# An antibody Fv against the toxin RelE

The target is RelE, the toxin of a bacterial addiction module, and the binder is an antibody Fv. Every structure and every effect on binding here is computed rather than measured.

Target sequence: MTWSVTLAWKVELTDTAKKQLAKLDKTQAQRITKYLRRVMMLEDPRDAGKALTGNFRTYWRYRVGDYRVICELRDDELVIVAVMIGHRSEVYE

Starting design: VH: EVQLVQSGAEVKKPGSSVKVSCKASGYTSDDYAMHWVRQAPGQGLEWIGEIRLDIFFKNYNQKFKDRATLTVDKSTSTAYMELSSLRSEDTAVYYCARTDLTEDPKEQKIIWGQGTLVTVSS VL: DIQMTQSPSSVSASVGDRVTITCKASQGINNYLAWYQQKPGKSPKLLIYAANNLQSGVPSRFSDSGSGTDFTLTISSLQPEDFATYFCQQYSLDSNTFGGGTKVEIK

Backbone model:
């Protein structure tokens, strides 16, 4: 019997993302953290979400309901860094 | 092709507010950024801020962060820039500018509105 | 904030002249630089984006050189329609700033 070794991604949050997450009600914060746990278990975190363009072109975006979670994907460290969280109410009237 | 049509010229008194609109016609998508830029008479361009619809985020030039508010009405495809506590030095032409955020950054496309003159005088 | 220092503020030139305009960023901007042309009473017109990409429909006499913090717009042979004001813009990170502009005038 051979054992397979799976590379494991890790999720980290910037201070900005931590502060944003802390302002959310518990249910929404858990929804976002649960989603990110699923992403870190993917073989490639780029199998979900979408690449960003423009001034965020080195970043990746995940959609969680009305939220957008912006991440930096560091392949050499196997780290997903959540850098900020957007909510549709910040832009729409 | 997207076209941006801005609201008409306004004359305002010091201390009041102005809300300039920028309506997109033609194809629209959620993958864009709207920038607001102003130009005082005989002066250069000054960036006020941006609103990115793909990530639901706004960034303001620090000079304007306490007085400017950027929003979008999705149902009418209209972006708004509101500037409060107006002063005479806020007299300028105000432009909206849309950047399509495509998957190919080499094809980045910028569309400008025609400009809106805001005159602040007593 | 990233400051953009543009020079010269004006230049007098004749049709056929080579004109160069420079922009210097206060820190690296990773080639997120655009050049605009603006004529009186008109909105700015994009010429060059991402430092070295010519916008569709812009004549090949317009070019950019440079990298990092120092960028140069060149008009290789000035035409009558090129008398205008030119601006650089940085759009790196989450900010945008413009250079002070360069007015290209007929000599």
């Amino acid at each position: 019997m051979t054992w397979s070794v799976t590379l494991a991604w890790k999720v980290e949050l910037t201070d900005t993302a931590k502060k944003q997450l802390a302002k959310l009600d518990k249910t929404q914060a858990q929804r976002i953290t649960k989603y990110l746990r699923r992403v870190m278990m993917l073989e490639d975190p780029r199998d979900a979400g979408k690449a960003l363009t423009g001034n965020f072109r080195t970043y990746w975006r995940y959609r969680v309901g009305d939220y957008r979670v912006i991440c930096e994907l560091r392949d050499d460290e196997l780290v997903i860094v959540a850098v900020m969280i957007g909510h549709r109410s910040e832009v729409y009237e | 092709e997207v076209q941006l049509v801005q609201s008409g010229a306004e004359v305002k008194k010091p201390g009041s507010s102005v809300k300039v609109s920028c309506k997109a016609s033609g194809y629209t998508s959620d993958d864009y950024a709207m920038h607001w830029v102003r130009q005082a008479p005989g002066q250069g361009l000054e960036w006020i801020g941006e609103i990115r619809l793909d990530i639901f985020f706004k960034n303001y030039n620090q000079k304007f962060k306490d007085r400017a508010t950027l929003t979008v009405d999705k149902s009418t495809s209209t972006a708004y820039m509101e500037l409060s506590s107006l002063r005479s030095e806020d007299t300028a032409v105000y432009y909206c500018a849309r950047t399509d955020l495509t998957e190919d950054p080499k094809e980045q496309k910028i569309i400008w509105g025609q400009g809106t003159l805001v005159t602040v005088s007593s | 904030d990233i400051q953009m220092t543009q020079s010269p503020s004006s230049v007098s030139a004749s049709v056929g002249d080579r004109v160069t305009i420079t922009c210097k960023a206060s820190q690296g901007i990773n080639n997120y630089l655009a050049w605009y042309q603006q004529k009186p009473g008109k909105s700015p017109k994009l010429l060059i984006y991402a430092a070295n990409n010519l916008q569709s429909g812009v004549p090949s006499r317009f070019s950019d050189s440079g990298s990092g913090t120092d960028f140069t717009l060149t008009i290789s042979s000035l035409q009558p329609e090129d008398f205008a004001t030119y601006f650089c813009q940085q759009y790196s990170l989450d900010s945008n700033t413009f250079g002070g502009g360069t007015k290209v005038e007929i000599k």

Numbering runs sequentially along each chain. HC and LC mark the binder's heavy and light chains; residues with neither label belong to RelE.

In the starting pose, CDR-H2 lies across RelE's strands and a short helix. HC Ile55 sits among Leu52, Phe56, Arg61 and Ile70, HC Phe56 rests against Arg68 and the C-terminal segment, and HC Phe57 meets Met84. HC Arg52 hydrogen-bonds to the loop running from Lys50 to Arg57, whose ends are held by HC Asp31 and LC Tyr32. The HC framework reaches RelE's tail.

## 1. HC R52L/I55Q

The HC R52L/I55Q mutant is a poorer predicted binder than the start, which remains the incumbent. HC Arg52 normally hydrogen-bonds to Asn55 and the Thr53 backbone, which a leucine side chain cannot do, while HC Ile55 occupies a largely nonpolar patch that probably suits glutamine badly. The mutant cannot be placed reliably, and either change could be responsible.

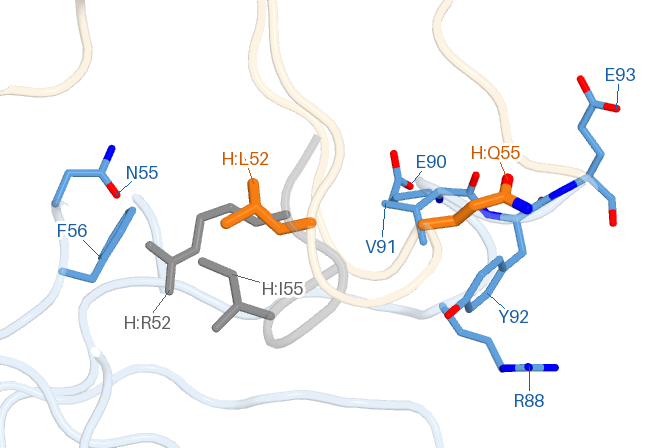
HC R52L/I55Q overlaid on the incumbent's pose near Asn55, Phe56 and Val91, with old side chains gray, new ones orange and RelE residues blue. Throughout, dashed lines are the polar contacts of just the one model drawn; only those that persist from model to model count as bonds in the text.

## 2. LC L93I/D94F

With LC L93I/D94F, the Fv is a far better predicted binder and becomes the incumbent. Both original CDR-L3 residues only graze Asn55. Now LC Ile93 lies against Asn55, Phe56 and Tyr59, and LC Phe94 reaches Met84. The added nonpolar burial plausibly outweighs the hydrogen bonds lost from HC Arg52 to Thr53 and LC Tyr32 to Arg57, though the credit belongs to the pair.

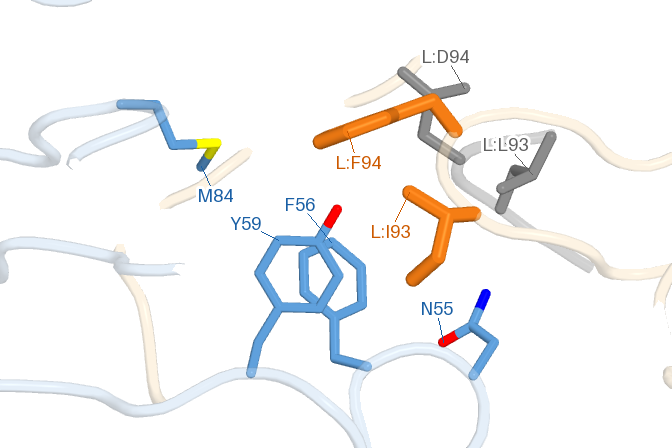
LC L93I/D94F with RelE Asn55, Phe56, Tyr59 and Met84.

## 3. HC K58P / LC I93L

Combining HC K58P with LC I93L gives a far poorer predicted binder. HC Pro58 touches Glu90 but lacks the lysine's hydrogen bond to that backbone and its contact with Val91. LC Leu93 keeps Tyr59 but lets go of Asn55 and Phe56. The pose shifts, and HC Asp31 loses its salt bridges to Lys50 and Arg61. Proline may distort CDR-H2, but its effect is not isolated.

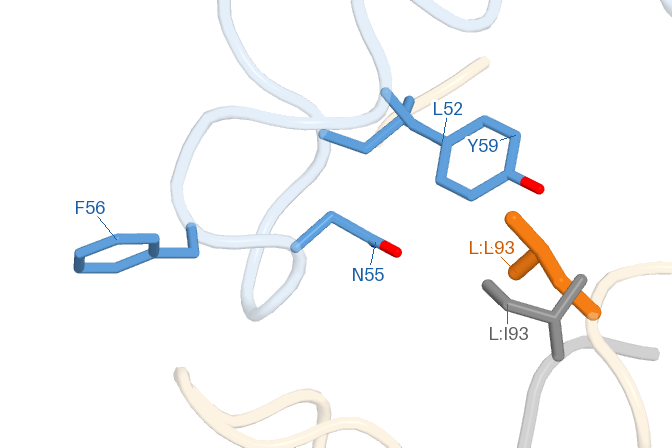
LC I93L with RelE Leu52, Asn55, Phe56 and Tyr59.

## 4. HC I55D

HC I55D is a much poorer predicted binder than the incumbent. No dependable pose emerges, but the isoleucine's surroundings suggest why: burying a carboxylate against Leu52, Phe56 and Ile70 should be costly, even with Arg61 nearby.

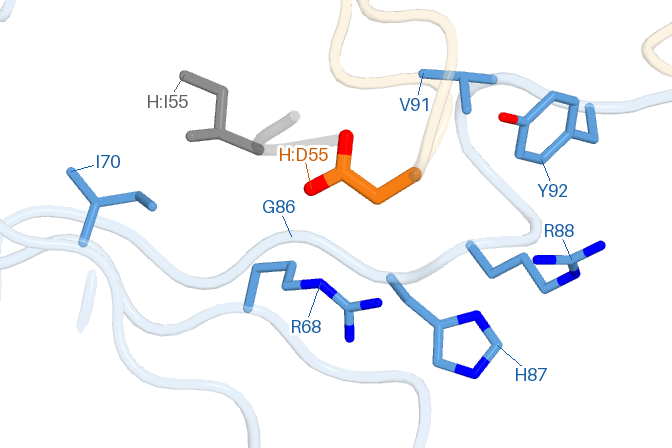
HC I55D overlaid on the incumbent's pose, with RelE Arg68, Ile70, His87 and Val91.

## 5. HC D54F

The HC D54F change makes a far poorer predicted binder, with no trustworthy placement. HC Asp54 bonds to Arg61 through its own backbone, so that contact alone does not explain the result. Perhaps the loop needs a small polar side chain here to hold its shape or fit against RelE.

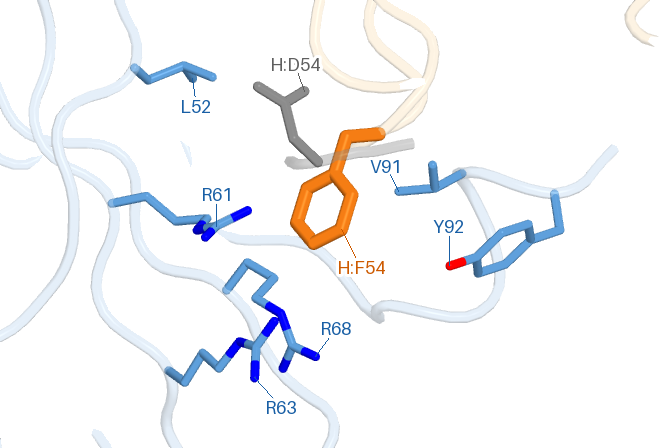
HC D54F with RelE Leu52, Arg61, Arg63 and Arg68.

## 6. HC I51W/R52V

HC I51W/R52V is a much poorer predicted binder, and its pose is uncertain. In the incumbent, HC Ile51 contacts Val91, while HC Arg52 bonds to Asn55 and leans on Phe56. Tryptophan may be too bulky, valine too short and nonpolar, or both.

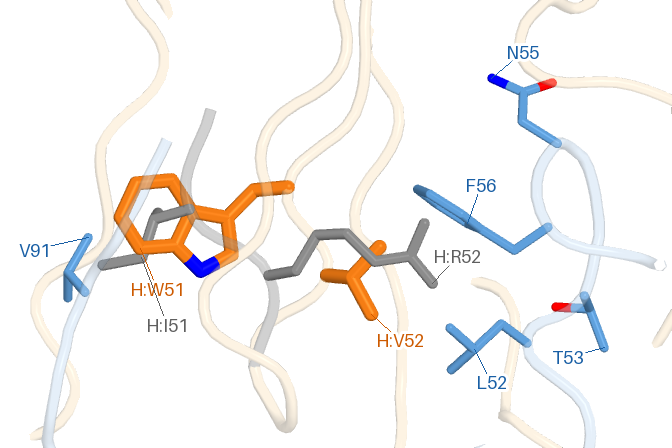
HC I51W/R52V with RelE Thr53, Asn55, Phe56 and Val91.

## 7. HC F57I / LC S92N

Pairing HC F57I with LC S92N yields a comparable predicted binder, so the incumbent stays. HC Ile57 keeps the ring's contact with Met84 and adds Ile70 and Gly86, while LC residue 92 only brushes Asn55 either way. Hydrogen bonds gained elsewhere may offset a lost salt bridge to Arg61. Aromaticity seems dispensable at HC position 57.

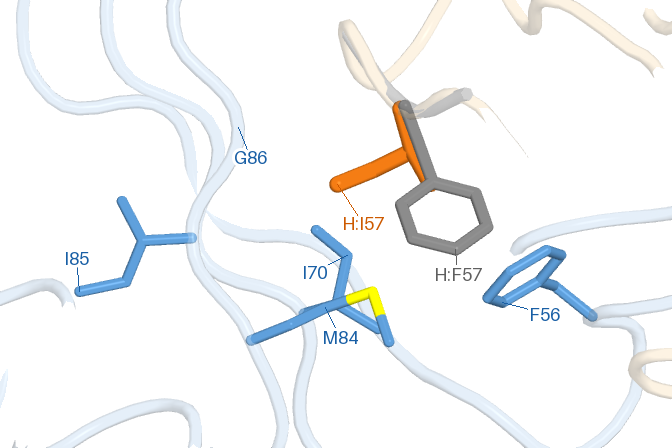
HC F57I with RelE Ile70, Met84 and Gly86.

## 8. HC R52I/D54Y

Carrying HC R52I/D54Y, the Fv is a far poorer predicted binder. It gives up the arginine that bonds to Asn55 and puts a large ring in place of the aspartate beside Arg61. No reliable pose shows the consequences, but the result echoes HC D54F.

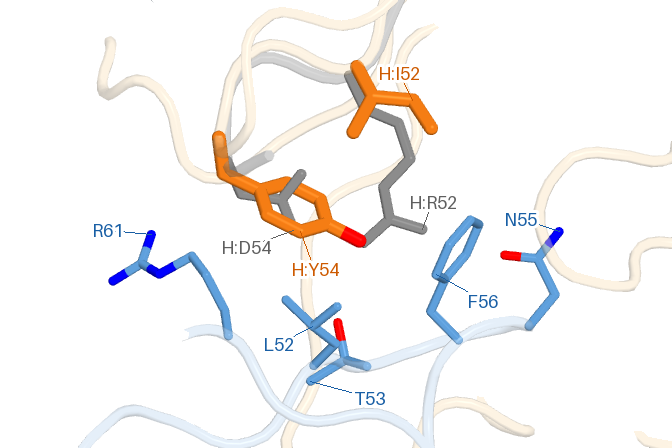
HC R52I/D54Y overlaid on the incumbent's pose, with RelE Thr53, Asn55, Phe56 and Arg61.

## 9. LC Y32N/Y91F

LC Y32N/Y91F is a better predicted binder, and both changes are carried forward. Beforehand, both tyrosines contact Asn55. Afterward, LC Asn32 has no persistent partner and LC Phe91 rests on Phe56. HC Arg52 and HC Asp54 also gain hydrogen bonds to Thr53, while the framework loses some contact with the tail. The benefit may come from RelE's loop settling against CDR-H2, though neither change is tested alone.

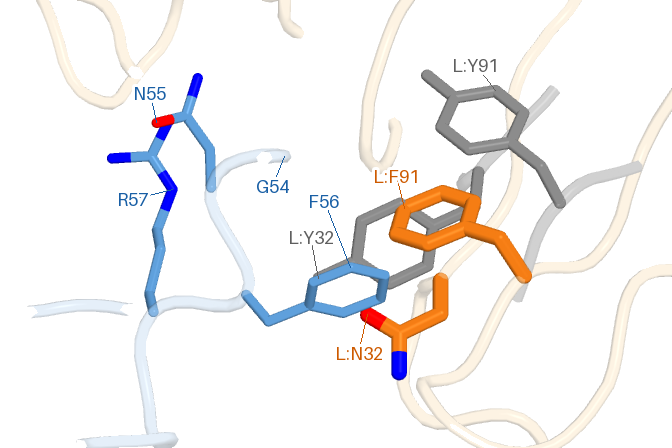
LC Y32N/Y91F with RelE Gly54, Asn55, Phe56 and Arg57.

## 10. HC D100Q/L101S

As a predicted binder, HC D100Q/L101S is level with the incumbent and is not kept. HC residue 100 skims Thr53 and Gly54 in either form. HC Ser101 replaces the leucine's packing against Leu52 and Thr53 with glancing contacts, suggesting that this packing contributes little.

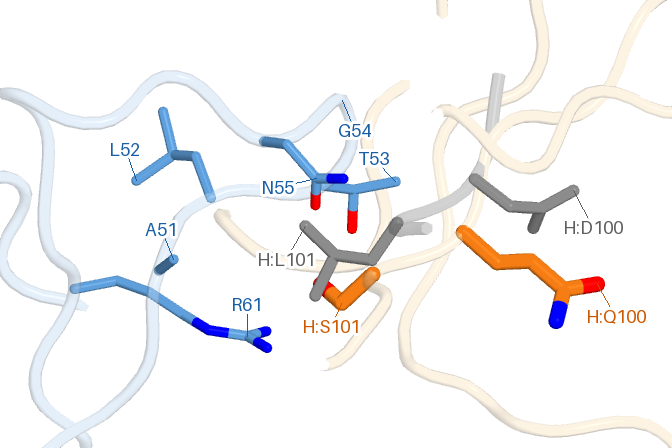
HC D100Q/L101S with RelE Ala51, Leu52, Thr53 and Gly54.

## 11. HC F56E

The HC F56E mutant is a far poorer predicted binder. The phenyl ring nestles among Arg68, Gly86, His87, Arg88, Val91 and Tyr92. Glutamate forms a salt bridge with Arg68 and a backbone hydrogen bond with Ser89, but loses Gly86, His87 and Tyr92. Charge pairing apparently cannot replace the ring's broad packing.

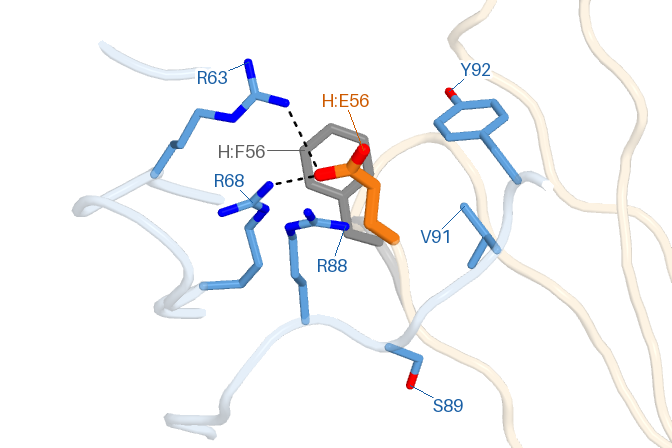
HC F56E, with the incumbent overlaid on the mutant's pose, near RelE Arg68, Arg88, Ser89 and Val91.

## 12. HC L101M/P105I

HC L101M/P105I gives a similar predicted binder, leaving the incumbent in place. HC Met101 keeps Thr53 and trades Leu52 for Ala51. HC Ile105 loses the proline's packing against Arg57, and its backbone hydrogen bond moves from there to Asn55. These look like even exchanges.

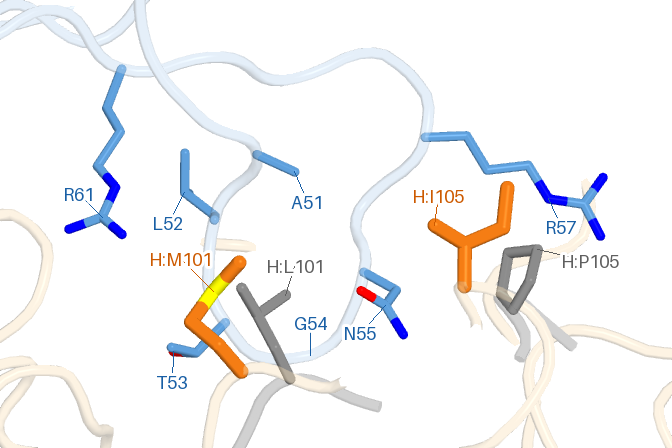
HC L101M/P105I with RelE Ala51, Thr53, Asn55 and Arg57.

## 13. HC F57E

With HC F57E, the design is a much poorer predicted binder. Glutamate still touches Met84, but contacts elsewhere fall away, including HC Ile55 against Arg61. Since isoleucine is tolerated here, the likely problem is placing a charge against a nonpolar surface.

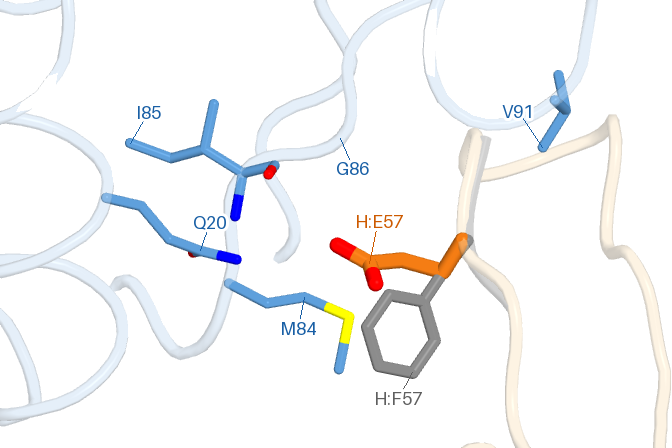
HC F57E with RelE Met84, Ile85 and Gly86.

## 14. LC S92I/I93F

LC S92I/I93F is a roughly equivalent predicted binder and is not retained. LC Ile92 loses the serine's faint contact with Phe56. LC Phe93 merely grazes Asn55, whereas the incumbent's isoleucine lies against Leu52 and Tyr59. HC Val72 regains Tyr92, but the contacts do not really explain why the losses cost so little.

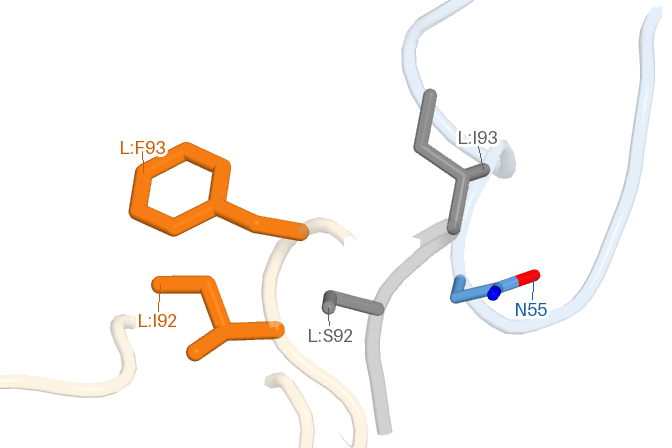
LC S92I/I93F, with the incumbent overlaid on the mutant's pose, near RelE Asn55.

## 15. HC L101Y

HC L101Y makes a better predicted binder and takes over as incumbent. Where leucine contacts Leu52 and Thr53, tyrosine lies against Lys50 and Ala51. The HC Pro105 backbone gains a hydrogen bond to Asn55 as LC Tyr49 loses one. Serine and methionine make little difference in their paired mutants, so the ring's reach toward Lys50 may be what helps.

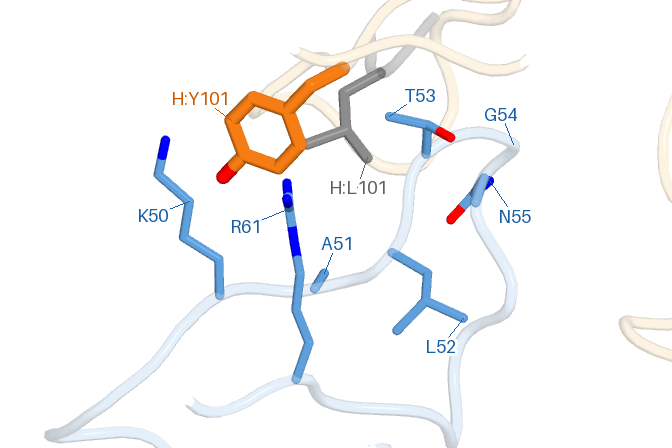
HC L101Y with RelE Lys50, Ala51, Leu52 and Thr53.

## The resulting design

The best design carries HC L101Y and LC Y32N/Y91F/L93I/D94F. It is a far better predicted binder than the start, with a confidently modelled interface.

Final sequence: VH: EVQLVQSGAEVKKPGSSVKVSCKASGYTSDDYAMHWVRQAPGQGLEWIGEIRLDIFFKNYNQKFKDRATLTVDKSTSTAYMELSSLRSEDTAVYYCARTDYTEDPKEQKIIWGQGTLVTVSS VL: DIQMTQSPSSVSASVGDRVTITCKASQGINNNLAWYQQKPGKSPKLLIYAANNLQSGVPSRFSDSGSGTDFTLTISSLQPEDFATYFCQQFSIFSNTFGGGTKVEIK

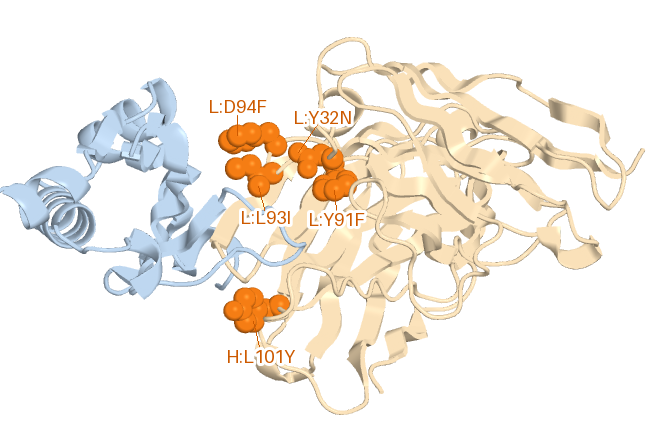
The final complex, with RelE pale blue, the Fv pale orange and side chains that differ from the start as orange spheres.

## What RelE wants from a binder

The predictions favor a hydrophobic core in CDR-H2: HC Ile55 against Leu52 and Ile70, HC Phe56 among Arg68 and the C-terminal residues, and a nonpolar side chain at HC position 57 on Met84. Beside it, they favor keeping the polar HC Arg52 and HC Asp54, which hydrogen-bond to Thr53.

Around that core, predicted binding improves with tyrosine at HC position 101 and with paired changes that bring nonpolar LC residues 91, 93 and 94 against Phe56, Tyr59 and Met84. HC positions 100 and 105 and LC position 92 appear tolerant.

The changes to avoid are acidic residues at HC positions 55 to 57, even with RelE's arginines nearby, bulky rings at HC position 54 and, less certainly, loss of HC Arg52 or a proline at HC position 58.